# Tuning a helical minibinder against a HipA N-terminal domain

The most distinctive residue of this site is a phenylalanine on a loop of the target, a bacterial protein containing HipA N-terminal subdomain 1. The effects on binding described here were estimated from modeled structures, and neither the structures nor the effects have been checked experimentally.

Target sequence: MPHKLKVWLFNEPVGTLGLVNGRLSFEYAQEWLQNPQAMAISCALPLQAATFDDHLSRPFFAGLLPEGKMRQLIAQQLHVSGQNDFALLDHLGGECAGAISLLEQGQQHSVLGQTMGHPV

Starting minibinder, 86 residues: MSKEEKLREIAQLVLKLAHMFSGAISRLLKNFYEMLENDKMVEQFISFMSRNPEKFREFLKERTDDPKEIDEIFDELEKLLKELQN

Here is the predicted structure of the unmutated complex.
């Protein structure tokens, strides 16, 4: 089970999301911090070298996940807790791709979004 | 248009994009909208987008059924971004 996921913004590697003792941590890549054109991925995660603990990291990354009943159905299909954000992010991203790649399976041009949602 | 008015228009264009998508793409675009409303973050967003609007445009065009609408929004967005640099 991976303990780290690469985070990408528009196909640029911006940092690493890790899992330590059940808690999320986020760190910007040094190369991103040295990039004068870099931007923060969230107002809550300003550009800095220090890691962000679970309280700072989780709101942004958990916000990328499906909500409510859909989250629970997906977690059930994956045989993980619906509260295991890291496992859900890992599976939905497929690879250690960035936040945008986590969205790729949910490319939202679907005309069937009116049904019960996606198969679980 | 004043700088404040241009920033407000840019924010509205980003929000319009967010409503064209669902799921995590929509949530990410709403995050960008929030950055445009944050005095500490707005210049980072403007600087990043002014340099690389084509990557953002192409990313969204590949993920929508209406790439022409994306182009129209980005044409206006890039116009406003260029005007902020003057």
């Amino acid at each position: 089970m991976p303990h780290k996921l690469k985070v990408w913004l528009f196909n640029e590697p911006v940092g690493t999301l890790g899992l330590v003792n059940g808690r999320l941590s986020f760190e910007y890549a040094q190369e991103w911090l040295q990039n004068p054109q870099a931007m923060a991925i969230s107002c809550a995660l300003p550009l800095q070298a220090a890691t962000f603990d679970d309280h700072l990291s989780r709101p942004f990354f958990a916000g990328l996940l499906p909500e409510g009943k859909m989250r629970q159905l997906i977690a059930q299909q994956l045989h993980v807790s619906g509260q295991n954000d890291f496992a859900l992010l890992d599976h939905l991203g497929g690879e250690c791709a960035g936040a945008i790649s986590l969205l790729e399976q949910g490319q939202q041009h679907s005309v069937l979004g009116q049904t019960m949602g996606h198969p679980v | 248009m004043s700088k404040e008015e241009k920033l407000r228009e840019i924010a509205q264009l980003v929000l319009k994009l967010a409503h064209m998508f669902s799921g995590a793409i929509s949530r990410l675009l709403k995050n960008f909208y929030e950055m445009l409303e944050n005095d500490k973050m707005v210049e980072q967003f403007i600087s990043f987008m002014s340099r690389n609007p084509e990557k953002f445009r192409e990313f969204l065009k590949e993920r929508t059924d209406d790439p022409k609408e994306i182009d129209e929004i980005f044409d206006e967005l890039e116009k406003l971004l260029k005007e902020l640099q003057n």

That phenylalanine is the target's Phe10. In the starting model, the binder's helix 4 lay against it, helix 3 covered target Met39, and helix 2 ran from target Leu64 past Phe60 to Cys43. Each mutant was built on, and compared with, the working design, meaning the best one so far. Mutations always refer to the binder.

## p.Phe59Met

As far as binding the target goes, p.Phe59Met was predicted to be beneficial. On helix 4, Phe59 had touched only target Phe10. Methionine kept that contact and also reached target Gly98 and Ala99, probably because a flexible chain can follow the loop better than a rigid ring. Helix 2 also picked up target Ala97 and Glu67. This mutant became the working design.

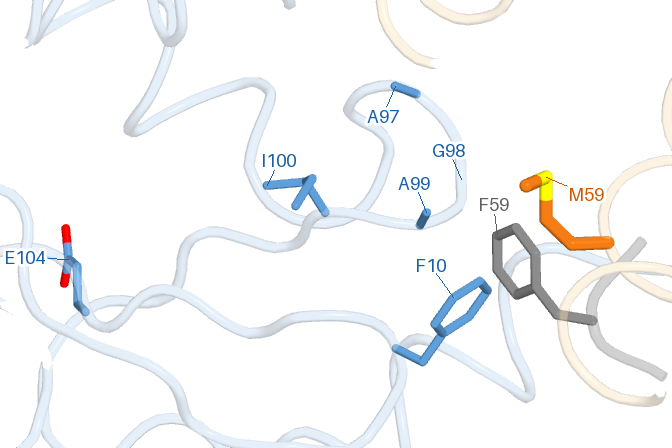
p.Phe59Met near target Phe10, Gly98 and Ala99, with the old side chain gray, the new one orange and target residues blue. Each close-up shows one of several predicted models, with close polar atoms joined by dashes; the text goes by what most predictions agree on, which may be fewer bonds.

## p.Leu28Tyr and p.Phe48Leu

With p.Leu28Tyr and p.Phe48Leu, the binder was predicted to grip the target far worse, and no reliable complex emerged. Leu28 on helix 2 had nestled against target Phe60, Ala97 and Ile100, and Phe48 on helix 3 against target Leu9, Phe10, Trp32 and Met39. Crowding the first hydrophobic patch or underfilling the second could have been responsible.

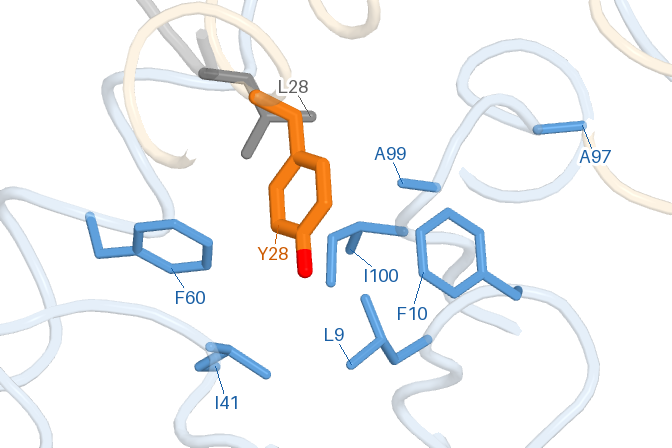
p.Leu28Tyr beside target Phe60, Ala97 and Ile100.

## p.Arg27Leu

p.Arg27Leu left the modeled hold on the target looser than the working design's. From helix 2, Arg27 had hydrogen-bonded to the backbone of target Gly63 and Leu65 and formed a salt bridge with Glu67. Leucine touched only Gly63, apparently too little to replace those interactions, so arginine stayed.

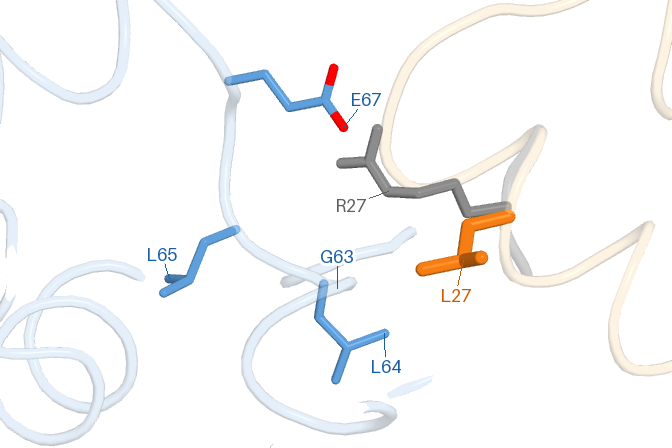
p.Arg27Leu beside target Gly63, Leu65 and Glu67.

## p.Asn31Gln and p.Asn38Trp

The computed effect of p.Asn31Gln and p.Asn38Trp on binding was strongly detrimental, with no trustworthy placement of the binder. Asn31 on helix 2 had hydrogen-bonded to target Ser42 and the Ile41 backbone, while Asn38 in the following loop rested on target Cys43. Glutamine may have overshot those partners, or tryptophan may have been too bulky.

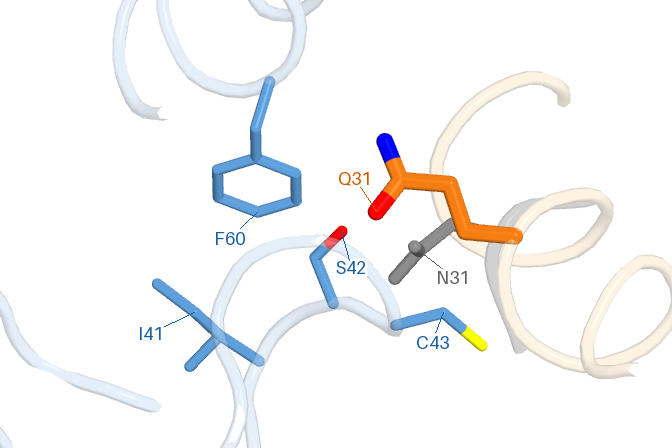
p.Asn31Gln, overlaid on the earlier design's pose, near target Ile41 and Ser42.

## p.Met41Leu and p.Phe56Tyr

For binding the target, p.Met41Leu with p.Phe56Tyr was predicted to be very harmful. The binder's loop residue Met41 had spanned target Ala40, Cys43 and Pro46, whereas the shorter leucine merely grazed Ala40. On helix 4, Tyr56 still met target Phe10, but Arg27 lost its salt bridge. The lost reach at position 41 is a plausible cause, though it was not isolated.

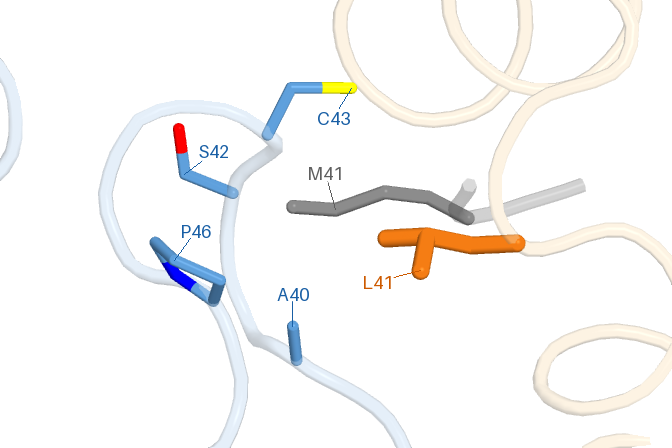
p.Met41Leu beside target Ala40, Cys43 and Pro46.

## p.Phe48Ile

With p.Phe48Ile, the expected grip on the target was much worse, and the model could not settle on a binding position. Isoleucine is hydrophobic too, but it is smaller and branches near the backbone. It probably could not span target Leu9, Phe10, Trp32 and Met39 as the flat ring had.

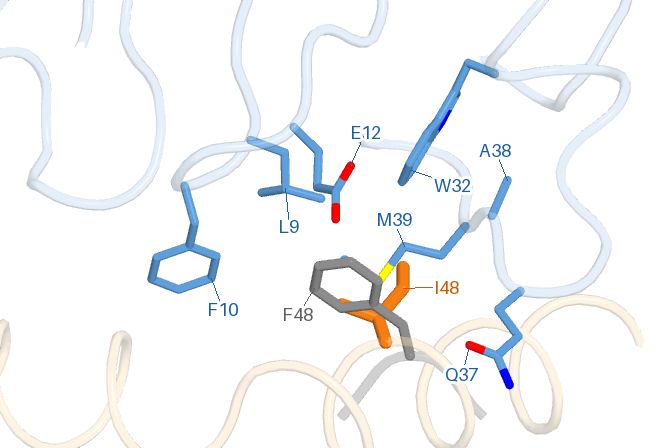
p.Phe48Ile, laid onto the earlier design's pose, among target Leu9, Phe10, Trp32 and Met39.

## p.Met35Trp and p.Phe48Met

p.Met35Trp and p.Phe48Met left the predicted hold far looser, without a credible bound arrangement. Met35 on helix 2 had lain along target Met39, Ala40 and Cys43, where tryptophan may not have fitted. The mutant also lacked the ring at position 48, so neither mutation can be singled out.

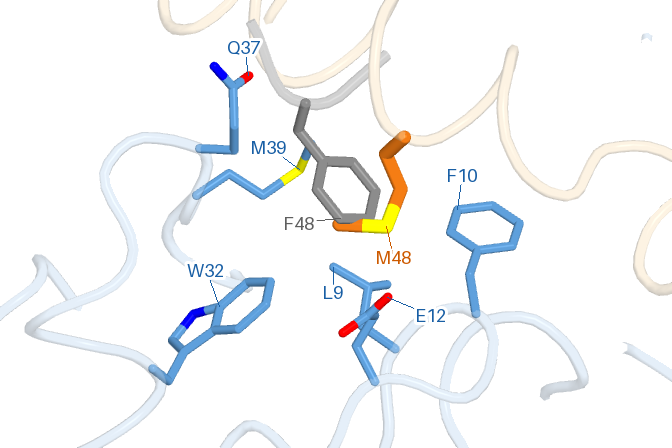
p.Phe48Met among target Leu9, Phe10, Trp32 and Met39.

## p.Phe32Trp and p.Met35Leu

The modeled effect of p.Phe32Trp and p.Met35Leu on binding was favorable. In the working design, Phe32 on helix 2 had touched only target Met39, and the larger tryptophan added Phe10 and Ala99. Leu35 kept target Met39 and Cys43 while trading Ala40 for Ser42, and binder Lys55 came to rest on Phe10. Broader coverage around Phe10 may explain the gain, although the mutations were not separated. Both were carried forward.

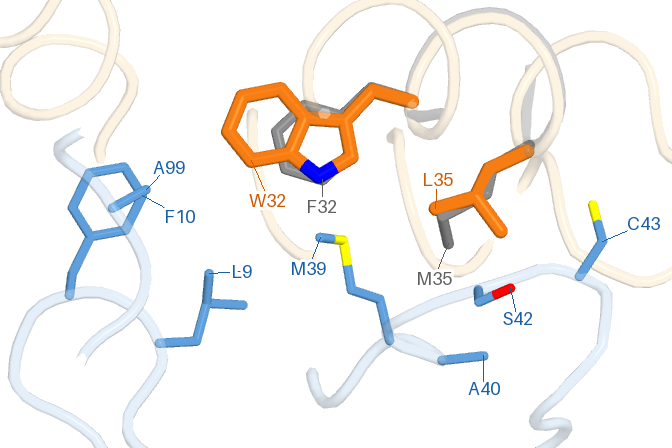
p.Phe32Trp and p.Met35Leu near target Phe10, Met39, Ser42, Cys43 and Ala99.

## p.Phe48Val

In terms of predicted binding, p.Phe48Val was severely detrimental, and the complex could not be modeled with confidence. Valine is smaller still than isoleucine and presumably left much of the patch around target Leu9 and Trp32 uncovered.

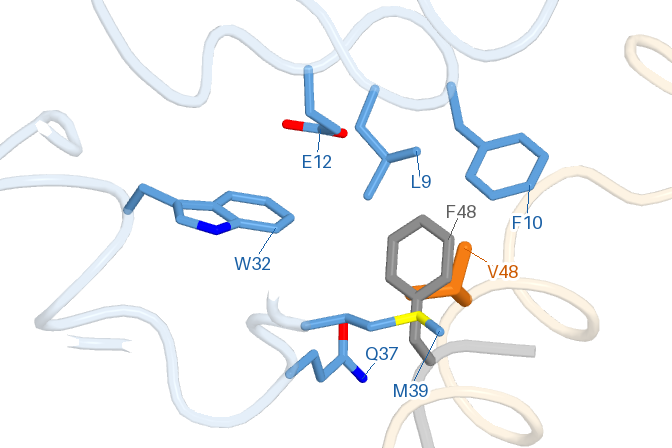
p.Phe48Val facing target Leu9, Phe10, Trp32 and Met39.

## p.Asn31Val and p.Lys55Thr

With p.Asn31Val and p.Lys55Thr, the computed grip was far worse, and the binder's placement was uncertain. Valine's side chain cannot make the hydrogen bond that Asn31 had offered the target's Ile41 backbone. Threonine lacks the long carbon chain that Lys55 had extended from helix 4 to target Phe10. Either loss could have mattered.

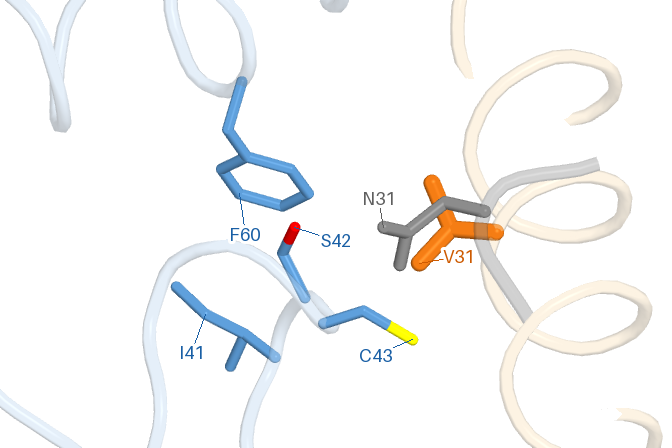
p.Asn31Val near target Ile41, Ser42 and Phe60.

## p.Arg27Phe

p.Arg27Phe left the predicted hold tighter than the working design's. Arginine's backbone hydrogen bonds and its salt bridge to target Glu67 disappeared, but the ring lay across target Phe60, Gly63 and Leu64. Glycine has no side chain, so a flat group can sit close to the helix there. The ring seems to have buried enough surface to repay the lost polar contacts, which leucine had not. This mutant became the working design.

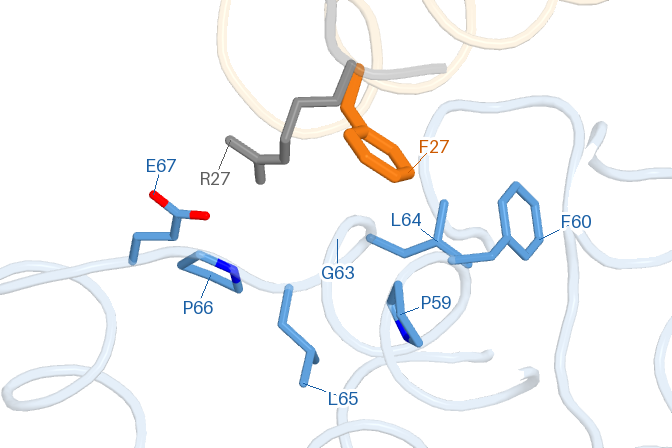
p.Arg27Phe beside target Phe60, Gly63, Leu64 and Glu67.

## p.Glu34Asp

The estimated effect of p.Glu34Asp on binding was roughly neutral. Both acidic side chains only brushed target Cys43 from helix 2, so shortening the chain had little to disturb. Glu34 was retained.

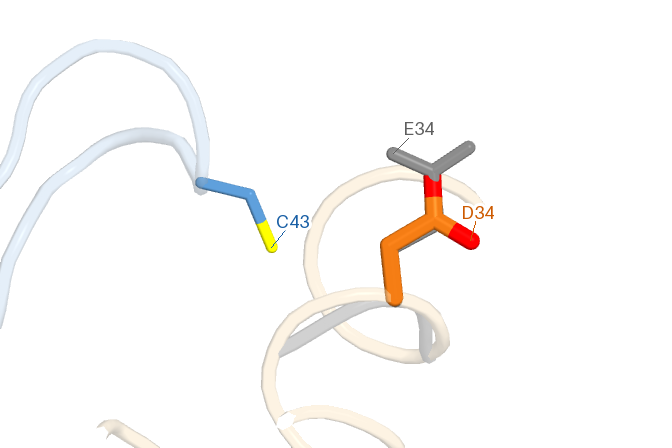
p.Glu34Asp near target Cys43.

## p.Ile25Thr and p.Ser47Asn

For binding the target, p.Ile25Thr with p.Ser47Asn was predicted to be beneficial. Ile25 on helix 2 had rested on target Ala97, which threonine scarcely reached. Ser47 on helix 3 had skimmed target Pro36 and Gln37, while asparagine made no lasting contact. Binder Trp32 also let go of target Met39. The contacts do not explain this gain, but both mutations joined the working design.

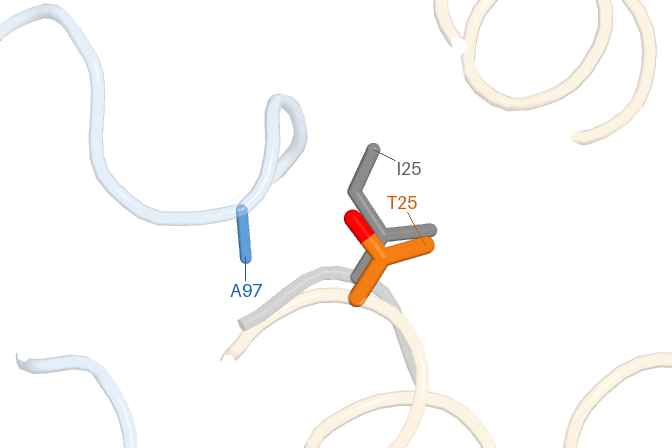
p.Ile25Thr near target Ala97.

## p.Leu28Met and p.Leu35Ser

With p.Leu28Met and p.Leu35Ser, the binder was expected to grip the target much worse. Met28 kept target Phe60 and Ile100 but exchanged Ala97 for Leu64. Leu35 had covered target Ser42 and Cys43, whereas the small, polar serine hardly reached Cys43. A new hydrogen bond from binder Asn31 to Ser42 evidently did not compensate.

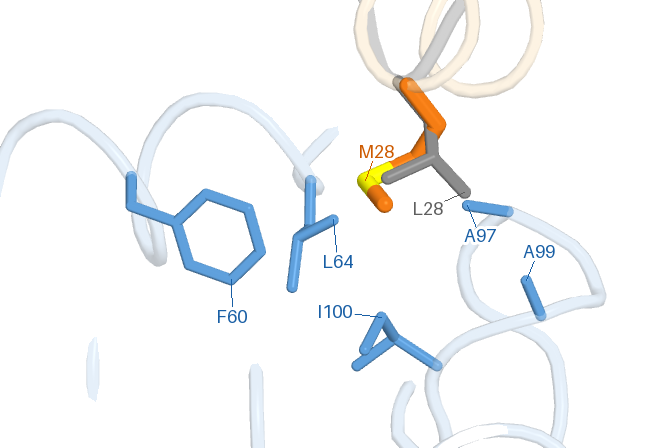
p.Leu28Met, from the double mutant, near target Phe60, Leu64 and Ile100.

## p.Leu28Met

p.Leu28Met alone left the modeled hold far looser than the working design's, so Ser35 was not needed for a large drop. Methionine touched target Phe60, Leu64, Ala97 and Gly98 but lost Ile100. Because the double mutant had kept Ile100, that loss cannot be the whole explanation. Leucine's compact, branched shape probably fitted this spot better.

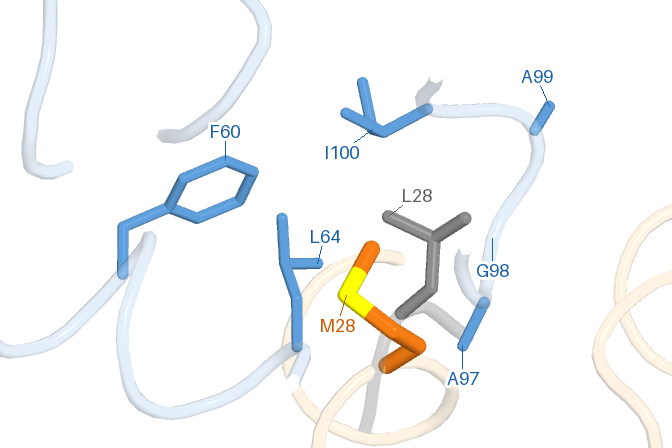
p.Leu28Met among target Phe60, Leu64, Ala97, Gly98 and Ile100.

## p.Leu35Glu and p.Phe48Val

The predicted effect of p.Leu35Glu and p.Phe48Val on binding was highly detrimental, and no dependable complex was found. Glutamate put a charge where leucine had covered target Ser42 and Cys43. However, Val48 had already had the same result alone, so this mutant says little about position 35.

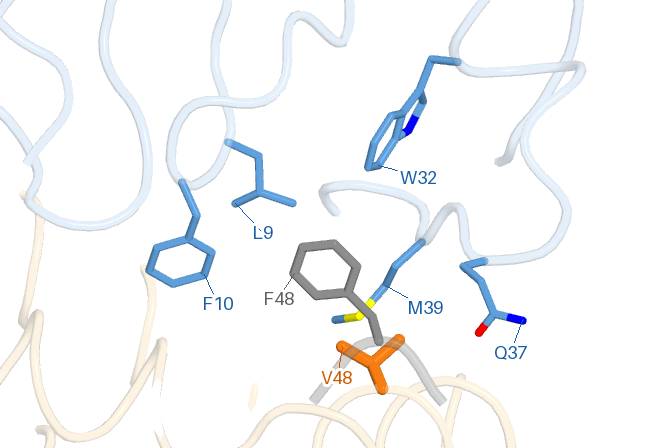
p.Phe48Val, from the double mutant, near target Leu9, Phe10, Trp32 and Met39.

## p.Ala24Val and p.Phe27Leu

As far as modeled binding goes, p.Ala24Val with p.Phe27Leu was very damaging. On helix 2, Val24 met target Leu64 and Ala97 just as alanine had. Leu27 kept only target Gly63, giving up Phe60 and Leu64, and binder Leu28 slipped off target Ala97 and Ile100. This fits leucine's earlier showing at position 27, though valine's extra bulk may have contributed.

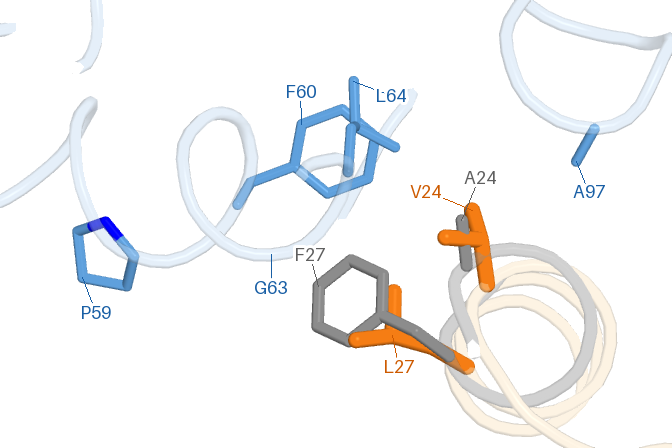
p.Ala24Val and p.Phe27Leu near target Phe60, Gly63, Leu64 and Ala97.

## p.Phe27His and p.Glu34Phe

With p.Phe27His and p.Glu34Phe, the predicted grip on the target was worse. Histidine kept the ring contacts with target Phe60, Gly63 and Leu64 and added a hydrogen bond to the Phe60 backbone. Phe34 settled onto target Cys43, but binder Asn38 lost Cys43, and Asn31 traded its bond to the target's Ile41 backbone for one to Ser42. Burying a more polar ring or disturbing the Cys43 region could each have outweighed the new contacts.

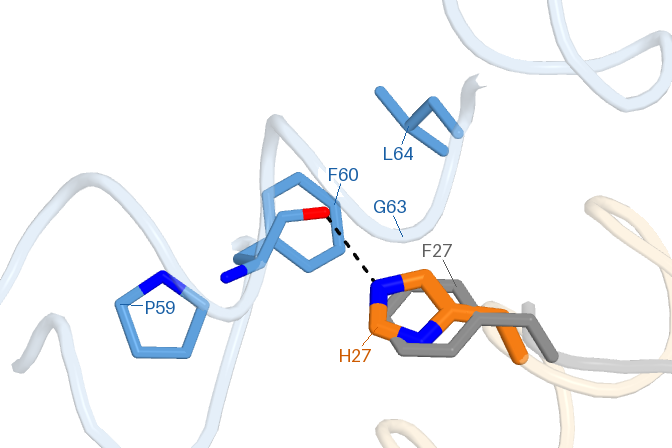
p.Phe27His beside target Phe60, Gly63 and Leu64.

## What this target wants from a binder

The best design carried p.Ile25Thr, p.Arg27Phe, p.Phe32Trp, p.Met35Leu, p.Ser47Asn and p.Phe59Met. Its predicted binding was far better than the starting design's, and its interface was modeled with confidence.

Final sequence: MSKEEKLREIAQLVLKLAHMFSGATSFLLKNWYELLENDKMVEQFINFMSRNPEKFREMLKERTDDPKEIDEIFDELEKLLKELQN

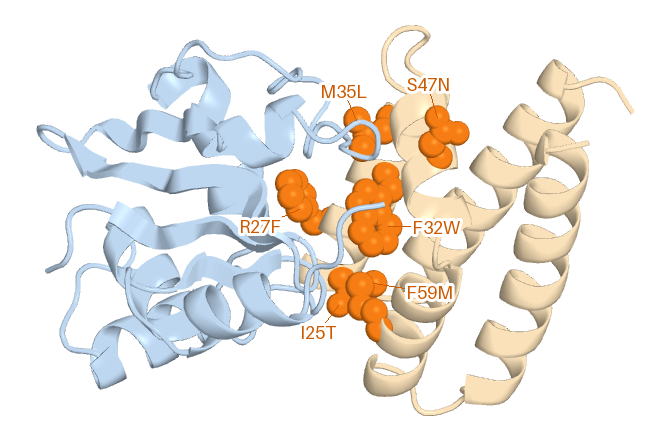
The final complex, with the target pale blue, the binder pale orange and side chains that differ from the start as orange spheres.

The predictions favor a largely hydrophobic face with closely matched shapes. The clearest single-mutation evidence supports phenylalanine at binder position 48, against target Leu9, Phe10, Trp32 and Met39, and leucine at 28, against target Phe60, Ala97 and Ile100. It also supports phenylalanine at 27, across target Gly63, and flexible methionine at 59, reaching from target Phe10 to Gly98 and Ala99.

The binder's Trp32 and Leu35 were favored as a pair, as were Thr25 and Asn47 at the rim. Asn31, with its hydrogen bond to the target backbone, and the long Met41, reaching target Pro46, look worth keeping, though they were only ever changed alongside other residues. Position 34 tolerated either acidic side chain.

The predictions argue against smaller aliphatic residues at 48, methionine at 28 and leucine at 27. They also caution against choosing a side chain merely because it adds contacts, since Met28 touched new parts of the target and still fared far worse.